Side-chain replacements in a minibinder for a metal-binding protein

The target is a metal-binding protein with this sequence: MNRYTYPLMLSATLMLGSATALAEMPEEATLYKHPQCGCCDEYASFLEEETGVDVTIVETVDLEPIKADAGVPHGLGACHTIEMGNYVIEGHVPLMALQKLFEERPDVDGVGLAGMPVGTPGMPGEQQAPYEVYTFTDGKGTPFMTL

The starting design is a 75-residue minibinder: MEELLKMLEAYMELAKKKGGLANFSYEGFSFTLRYEPEDDEDIYYLEFPDGEEFEFTKENVEEAAERMIEYIEER

Predicted complex (target, then binder):
């Protein structure tokens, strides 16, 4: 009679530890922006309201070194760059894409949405075209989500 | 046109309130709206992707919108 297979197999329901390893929501984020970017402040508020993250704003007149260090693809940058958890969030990324990112936790440096498309969080106006969210690693982007 | 005017007025308010600039992408083109008051008058500049600027006030926002549409249609 194999006693340790019975109790341990039933104790495999204690794989609750595996179930508790679902998504981790970061507690803090850092948003880098130009001092004059008003829409960037609106995005910070959106993040706090929708995810509960505590955003620290760092103002700088030159974002290019920060984007380069973060691996943001050349030509796909936005008005701000965010460090959130183990990811970089580039620009006005919609909530659904953030949810997918932190649920799936892909092995990438970050996600982004190029420019400042009207109708994204923090941007007045109506959506005019699909929002193409990309993942990126070391300056190379790959499609992630179209919204 | 009414939706575009509402949008521009919202960006004018953001630029005035939040630091002098509002950048946005509309129909695949990047625009910058800059606020520079002069002599108690609110003056705005719409910067186009080619580097041209159009100066306007609340009195002629419609002209700024028309210039945006013309720029887009030429491309």
């Amino acid at each position: 009679m194999n006693r340790y297979t019975y109790p341990l197999m039933l104790s495999a329901t204690l794989m609750l530890g595996s179930a508790t390893a679902l998504a981790e929501m970061p507690e803090e984020a850092t948003l880098y922006k130009h001092p004059q970017c008003g829409c960037c402040d609106e995005y910070a508020s959106f993040l706090e309201e929708e995810t509960g993250v505590d955003v620290t704003i760092v103002e700088t007149v030159d974002l290019e070194p920060i984007k380069a260090d973060a691996g943001v693809p050349h030509g796909l940058g936005a008005c701000h760059t965010i460090e959130m958890g183990n990811y970089v969030i580039e620009g006005h990324v919609p909530l659904m894409a953030l949810q997918k990112l932190f649920e799936e936790r892909p092995d990438v440096d970050g996600v982004g949405l190029a420019g400042m498309p009207v109708g994204t969080p923090g941007m007045p106006g109506e959506q005019q075209a699909p929002y193409e969210v990309y993942t990126f690693t070391d300056g190379k982007g790959t499609p992630f989500m179209t919204l | 046109m009414e939706e575009l005017l509402k949008m521009l007025e919202a960006y004018m308010e953001l630029a005035k309130k939040k630091g002098g600039l509002a950048n946005f992408s509309y129909e695949g083109f990047s625009f910058t709206l800059r606020y520079e008051p002069e002599d108690d008058e609110d003056i705005y500049y719409l910067e186009f992707p080619d580097g041209e600027e159009f100066e306007f006030t609340k009195e002629n926002v419609e002209e700024a919108a028309e210039r945006m549409i013309e720029y887009i249609e030429e491309r």

The site is mostly loop. One target stretch, A114 to Q128, presents the nonpolar M116, V118, M123 and P124. Another runs from Q36 into a helix carrying G38, C39 and E42.

The binder's first helix lays M7, A10, Y11 and L14 around the target's V118, P124 and G125, and its K18 forms a salt bridge with target E42. Binder L21 meets target Q36, and the binder's first strand runs alongside target M116 and V118.

All structures and outcomes here are computed predictions, untested by experiment. Each mutant is made from the best design so far and compared with it.

Is complex formation favoured or disfavoured by E27R? Favoured, in the prediction. The glutamate in this binder loop only grazes target Q128, whereas arginine rests against it, perhaps thanks to its longer reach. E27R is carried forward.

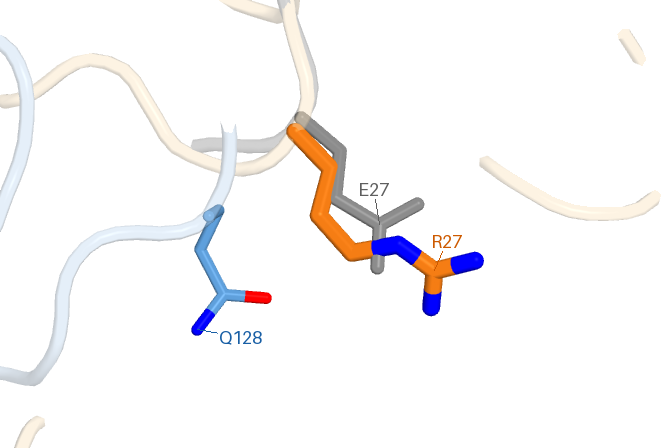
E27R beside target Q128, with the old side chain in grey, the new one in orange and target residues in blue. In every panel, a dashed line is a polar contact in that particular model; the text follows the consensus of the predictions, so the two can differ.

Does Y11R/R27M make a better or a worse binder? A far worse one is predicted. Helix residue Y11 touches target V118, M123 and P124 and hydrogen-bonds to the P124 backbone, while R27 meets target Q128. The mutant cannot be placed reliably on the target. A charge on that nonpolar patch is a plausible cause, though either replacement could contribute.

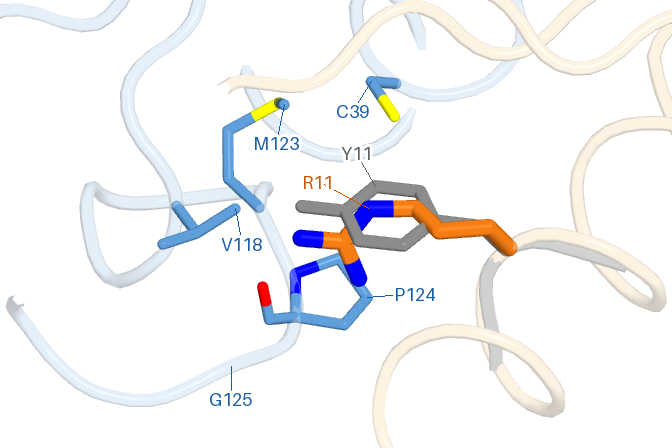
Y11R overlaid on the earlier pose, with target C39, V118, M123, P124 and G125.

What does L21A do to affinity for the target? It sharply reduces predicted affinity. The binder's loop leucine leans on target Q36, and with alanine no convincing complex emerges. A lone methyl group is probably too small to hold this edge of the interface.

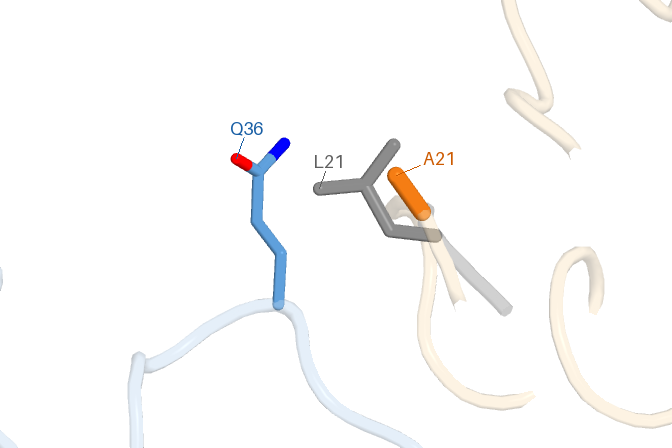
L21A overlaid on the earlier pose, beside target Q36.

Does E3I/R27N favour or disfavour the complex? It strongly disfavours the modelled complex. Isoleucine removes a negative charge from the binder's helix near target E126, which ought to ease repulsion, but asparagine shortens the side chain that reaches target Q128. The binder's position becomes uncertain, and the two effects cannot be separated.

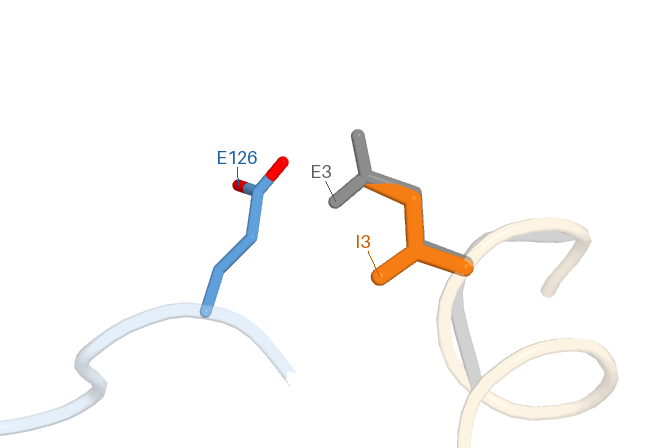
E3I superimposed on the earlier pose, near target E126.

Is the binder better or worse with Y11L/L14N? Much worse, by prediction. Both helix residues touch target P124, and L14 also meets target E42. The mutant gives up the tyrosine's ring and hydroxyl and turns position 14 polar. It has no dependable docking position, possibly because too little nonpolar surface covers the proline.

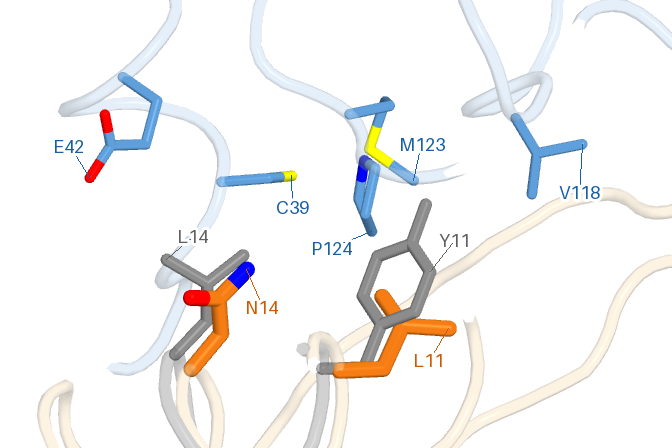
Y11L/L14N with target C39, E42, V118, M123 and P124.

How does M7V affect affinity? Computed affinity drops steeply. Methionine extends from the binder's helix to target V118 and G125, whereas the valine mutant finds no clear fit. Valine is shorter, branches close to the backbone and suits helices less well, any of which could matter.

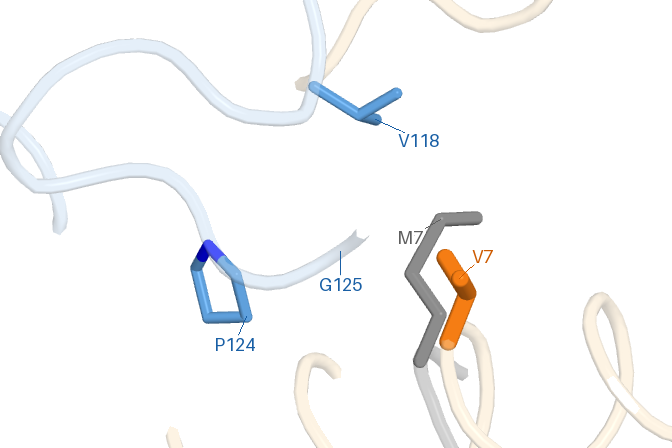
M7V with target V118, P124 and G125.

Is complex formation helped or hindered by L14Y? Greatly hindered, the prediction says. Leucine sits between target E42 and P124, and with tyrosine the complex is no longer well defined. The larger ring may crowd the place where the two parts of the site meet.

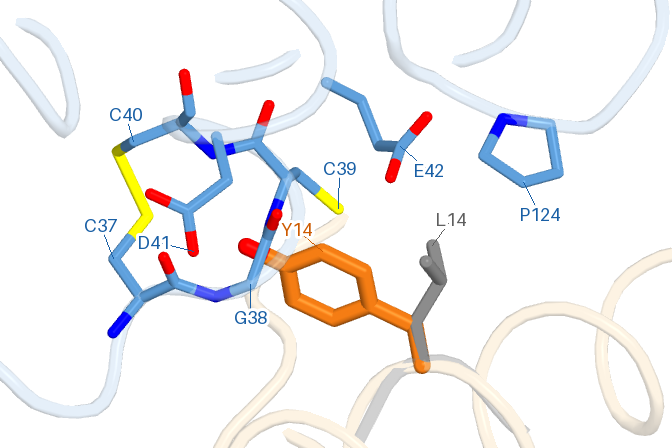
L14Y overlaid on the earlier pose, with target C37 through E42 and P124.

Does N23E/S25E turn this into a better or a worse binder? A better one, as modelled. On the binder's strand, E23 lies against target M116 as the asparagine does. E25 keeps the backbone-to-backbone hydrogen bonds with target M116 and V118 but lacks the serine's additional bond to the M116 backbone. These contacts do not explain the gain, and neither glutamate can be credited alone. Both join R27 in the best design so far.

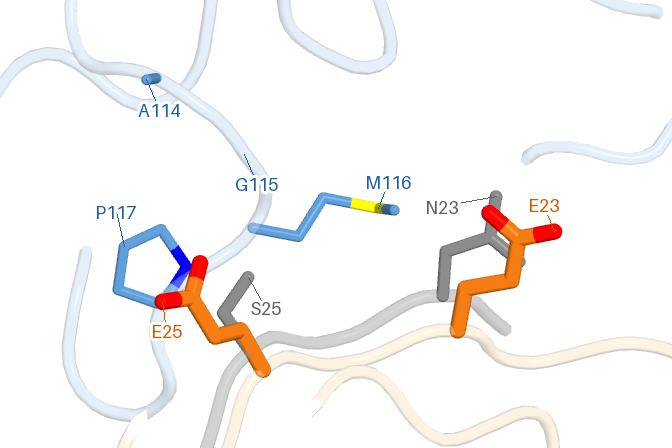
N23E/S25E with target A114, G115, M116 and P117.

What happens to affinity with E3Y/E23F? It is predicted to fall a long way. Aromatic rings replace the helix glutamate near target E126 and the strand glutamate against target M116, leaving no trustworthy arrangement of the two proteins. Phenylalanine often suits a methionine neighbour, but added bulk or lost charge at either position may outweigh that.

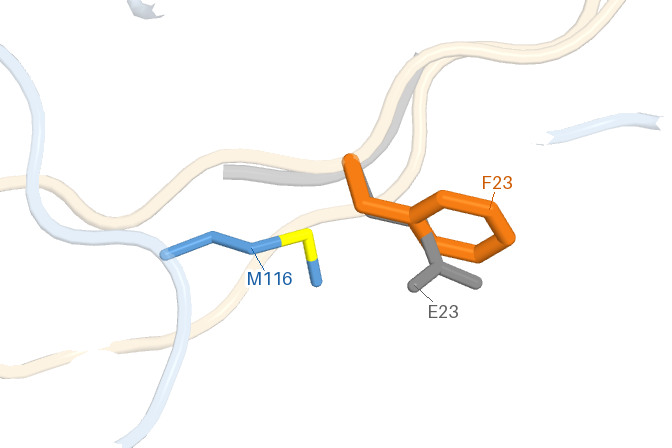
E23F superimposed on the earlier pose, beside target M116.

Is the complex favoured or disfavoured by E3K/L14R? Heavily disfavoured, in the calculation. Lysine could in principle attract target E126. Arginine, however, puts a long, charged side chain where binder L14 now touches target G38 and C39. The mutant has no reliable placement, and although position 14 is the likelier cause, this pair does not isolate it.

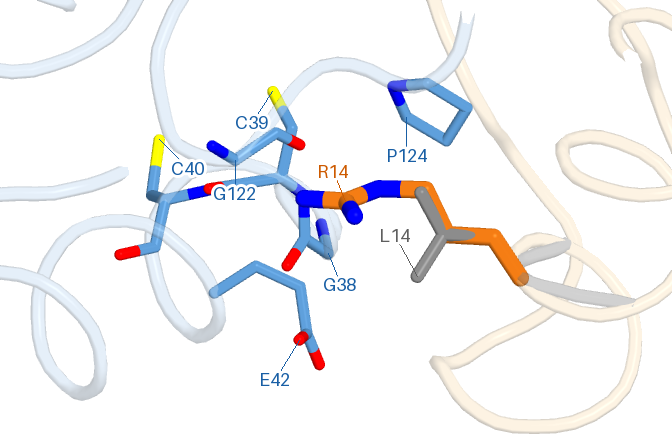
L14R overlaid on the earlier pose, with target G38, C39, C40, E42, G122 and P124.

Does Y26S leave the binder better or worse? Far worse, according to the prediction. The strand tyrosine lies against target V118 and Q128. Serine instead hydrogen-bonds to Q128, and the backbone of binder R27 gains a bond to the same residue. The new polar contacts apparently cannot make up for the ring's broad surface and its contact with V118.

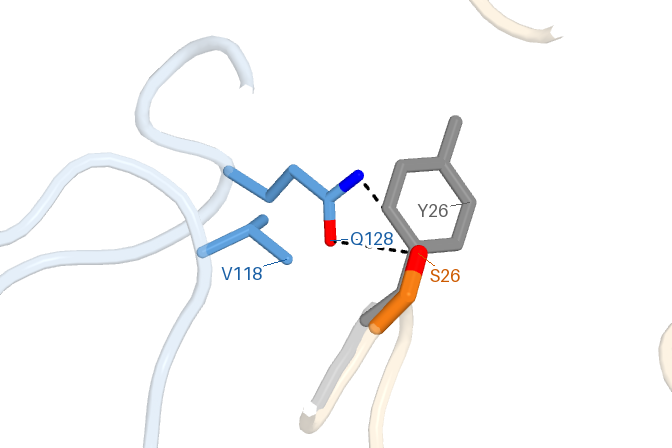
Y26S with target V118 and Q128.

What does E3H/Y11V do to affinity? It greatly lowers the expected affinity. Histidine removes the like charge near target E126, while valine has neither the tyrosine's reach across target V118, M123 and P124 nor its hydroxyl. No credible bound position remains. Losing Y11 is a likely cause, though it is again one of two changes.

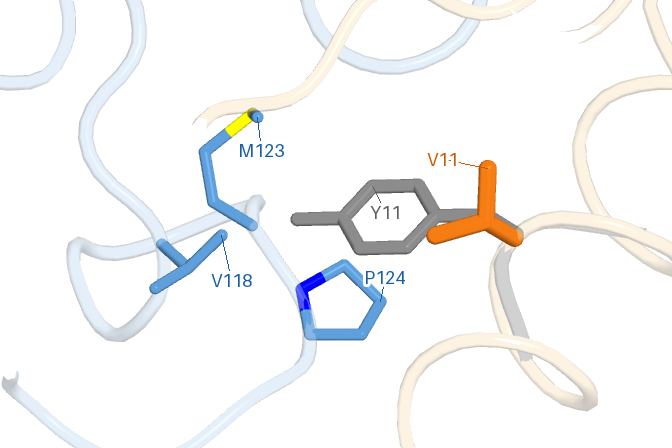
Y11V superimposed on the earlier pose, with target V118, M123 and P124.

Does F24M/R27K favour or disfavour complex formation? It is predicted to disfavour it severely. Strand residue F24 contacts target V118, and loop residue R27 contacts target Q128. The replacements keep one position nonpolar and the other positive, yet the docking becomes uncertain. Shape may therefore matter at one or both.

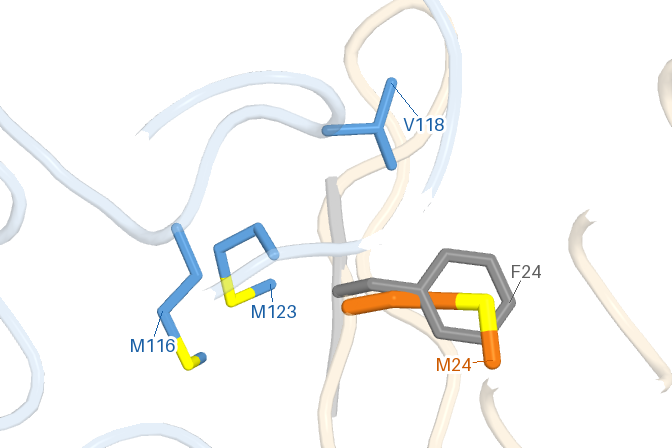
F24M with target M116, V118 and M123.

Is A10L/L21H a better or a worse binder? A much worse one, as computed. The binder's small A10 sits against target P124, where leucine may not fit, and histidine puts a polar ring in place of the leucine beside target Q36. Either could account for the lack of a well-defined complex.

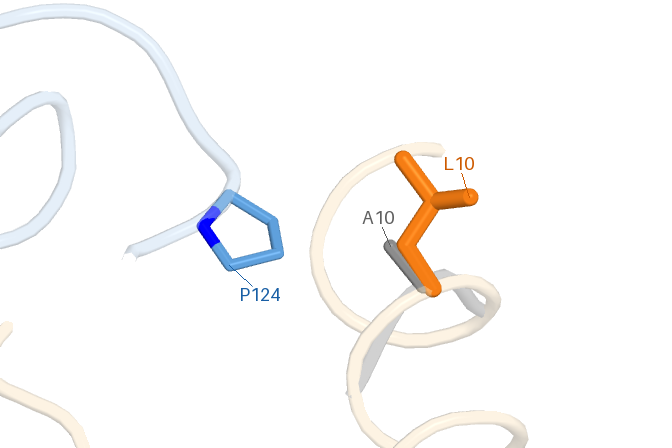
A10L overlaid on the earlier pose, beside target P124.

What does Y11L alone do to affinity? It cuts predicted affinity sharply. Tyrosine spans target V118, M123 and P124 and bonds to the P124 backbone, while the leucine mutant cannot be docked with any certainty. This single replacement suggests that being nonpolar is not enough at position 11.

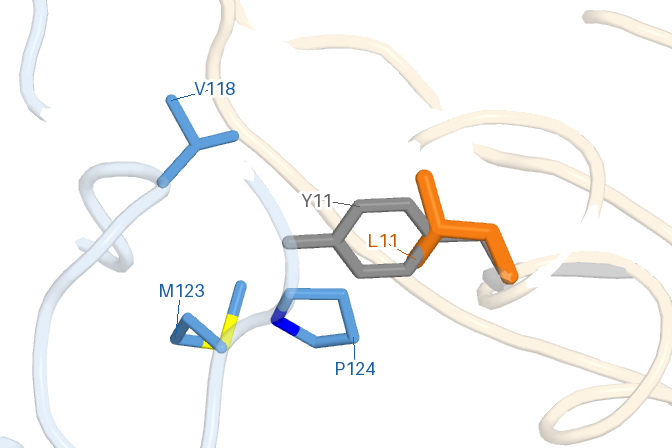
Y11L superimposed on the earlier pose, with target V118, M123 and P124.

Is complex formation favoured or disfavoured by M7K? Strongly disfavoured, in the prediction. The binder adopts a different pose, with the lysine just brushing target T56 in place of the methionine's contacts with V118 and G125. Taken with M7V, this suggests that position 7 needs both length and nonpolar character.

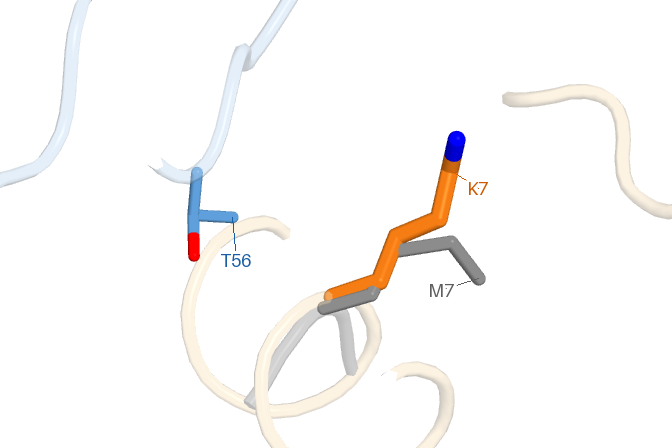
M7K near target T56, with the old binder laid onto the new pose.

Does A22W give a better or a worse binder? A better one is predicted. Alanine at this strand position makes no lasting contact with the target, whereas tryptophan reaches G38, C39 and E42 on the target helix. Next door, binder L21 gains backbone-to-backbone hydrogen bonds with target Q36 and G38, although binder Y11 loses its contact with target V118. The large ring seems to cover unused surface and steady the neighbouring loop. A22W is carried forward.

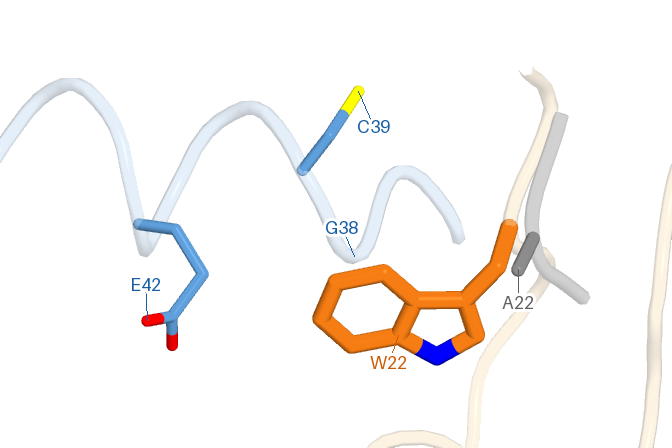
A22W with target G38, C39 and E42.

With W22 in place, what does Y11L do to affinity? Modelled affinity again falls steeply. This time the binder stays docked, with leucine touching target P124, but position 11 loses its contact with target M123 and its hydrogen bond to the P124 backbone. Binder F24 picks up a contact with M123, which appears not to compensate.

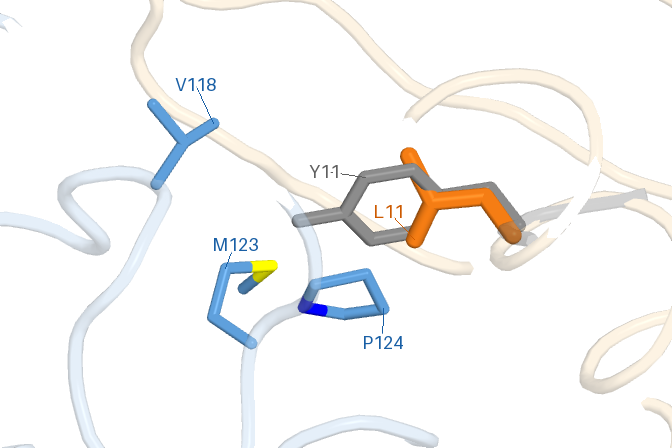
Y11L with target V118, M123 and P124.

The best design overall is A22W/N23E/S25E/E27R, which ranks far above the start and has a confidently predicted interface: MEELLKMLEAYMELAKKKGGLWEFEYRGFSFTLRYEPEDDEDIYYLEFPDGEEFEFTKENVEEAAERMIEYIEER

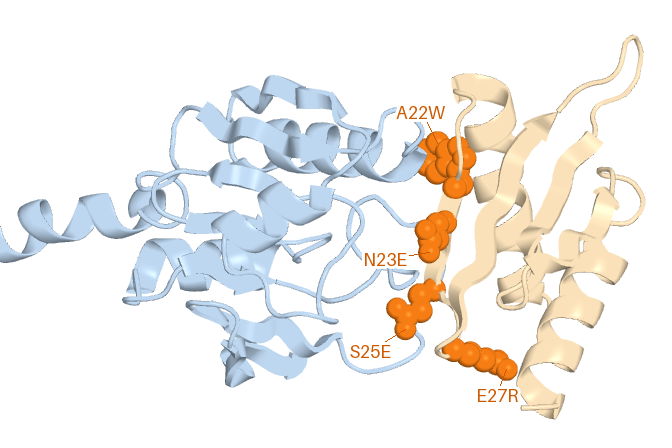
The final complex, with the target in pale blue, the binder in pale orange and the side chains that differ from the start as orange spheres.

For this target, the predictions favour a binder that covers the nonpolar loop around V118, M123 and P124 with closely fitting side chains. On the binder's helix, that means a long, nonpolar methionine at 7, a leucine at 14, and a tyrosine at 11 that supplies both a ring and a hydrogen bond. On the strand, it means an aromatic residue at 26 and backbone pairing between position 25 and target M116 and V118. The binder's small A10 and aromatic F24 also look worth keeping, though each is changed only alongside another residue.

At the other part of the site, the predictions favour binder L21 against target Q36 and a tryptophan at 22 against the target helix, with the salt bridge from binder K18 to target E42 still in place. They also favour arginine at 27 beside target Q128, and glutamates at 23 and 25 as a pair. The changes to avoid are shrinking binder residues 7, 11, 21 or 26, putting a charge on the nonpolar patch, adding a bulky ring at 14, and trading a broad aromatic contact for a small side chain's hydrogen bond.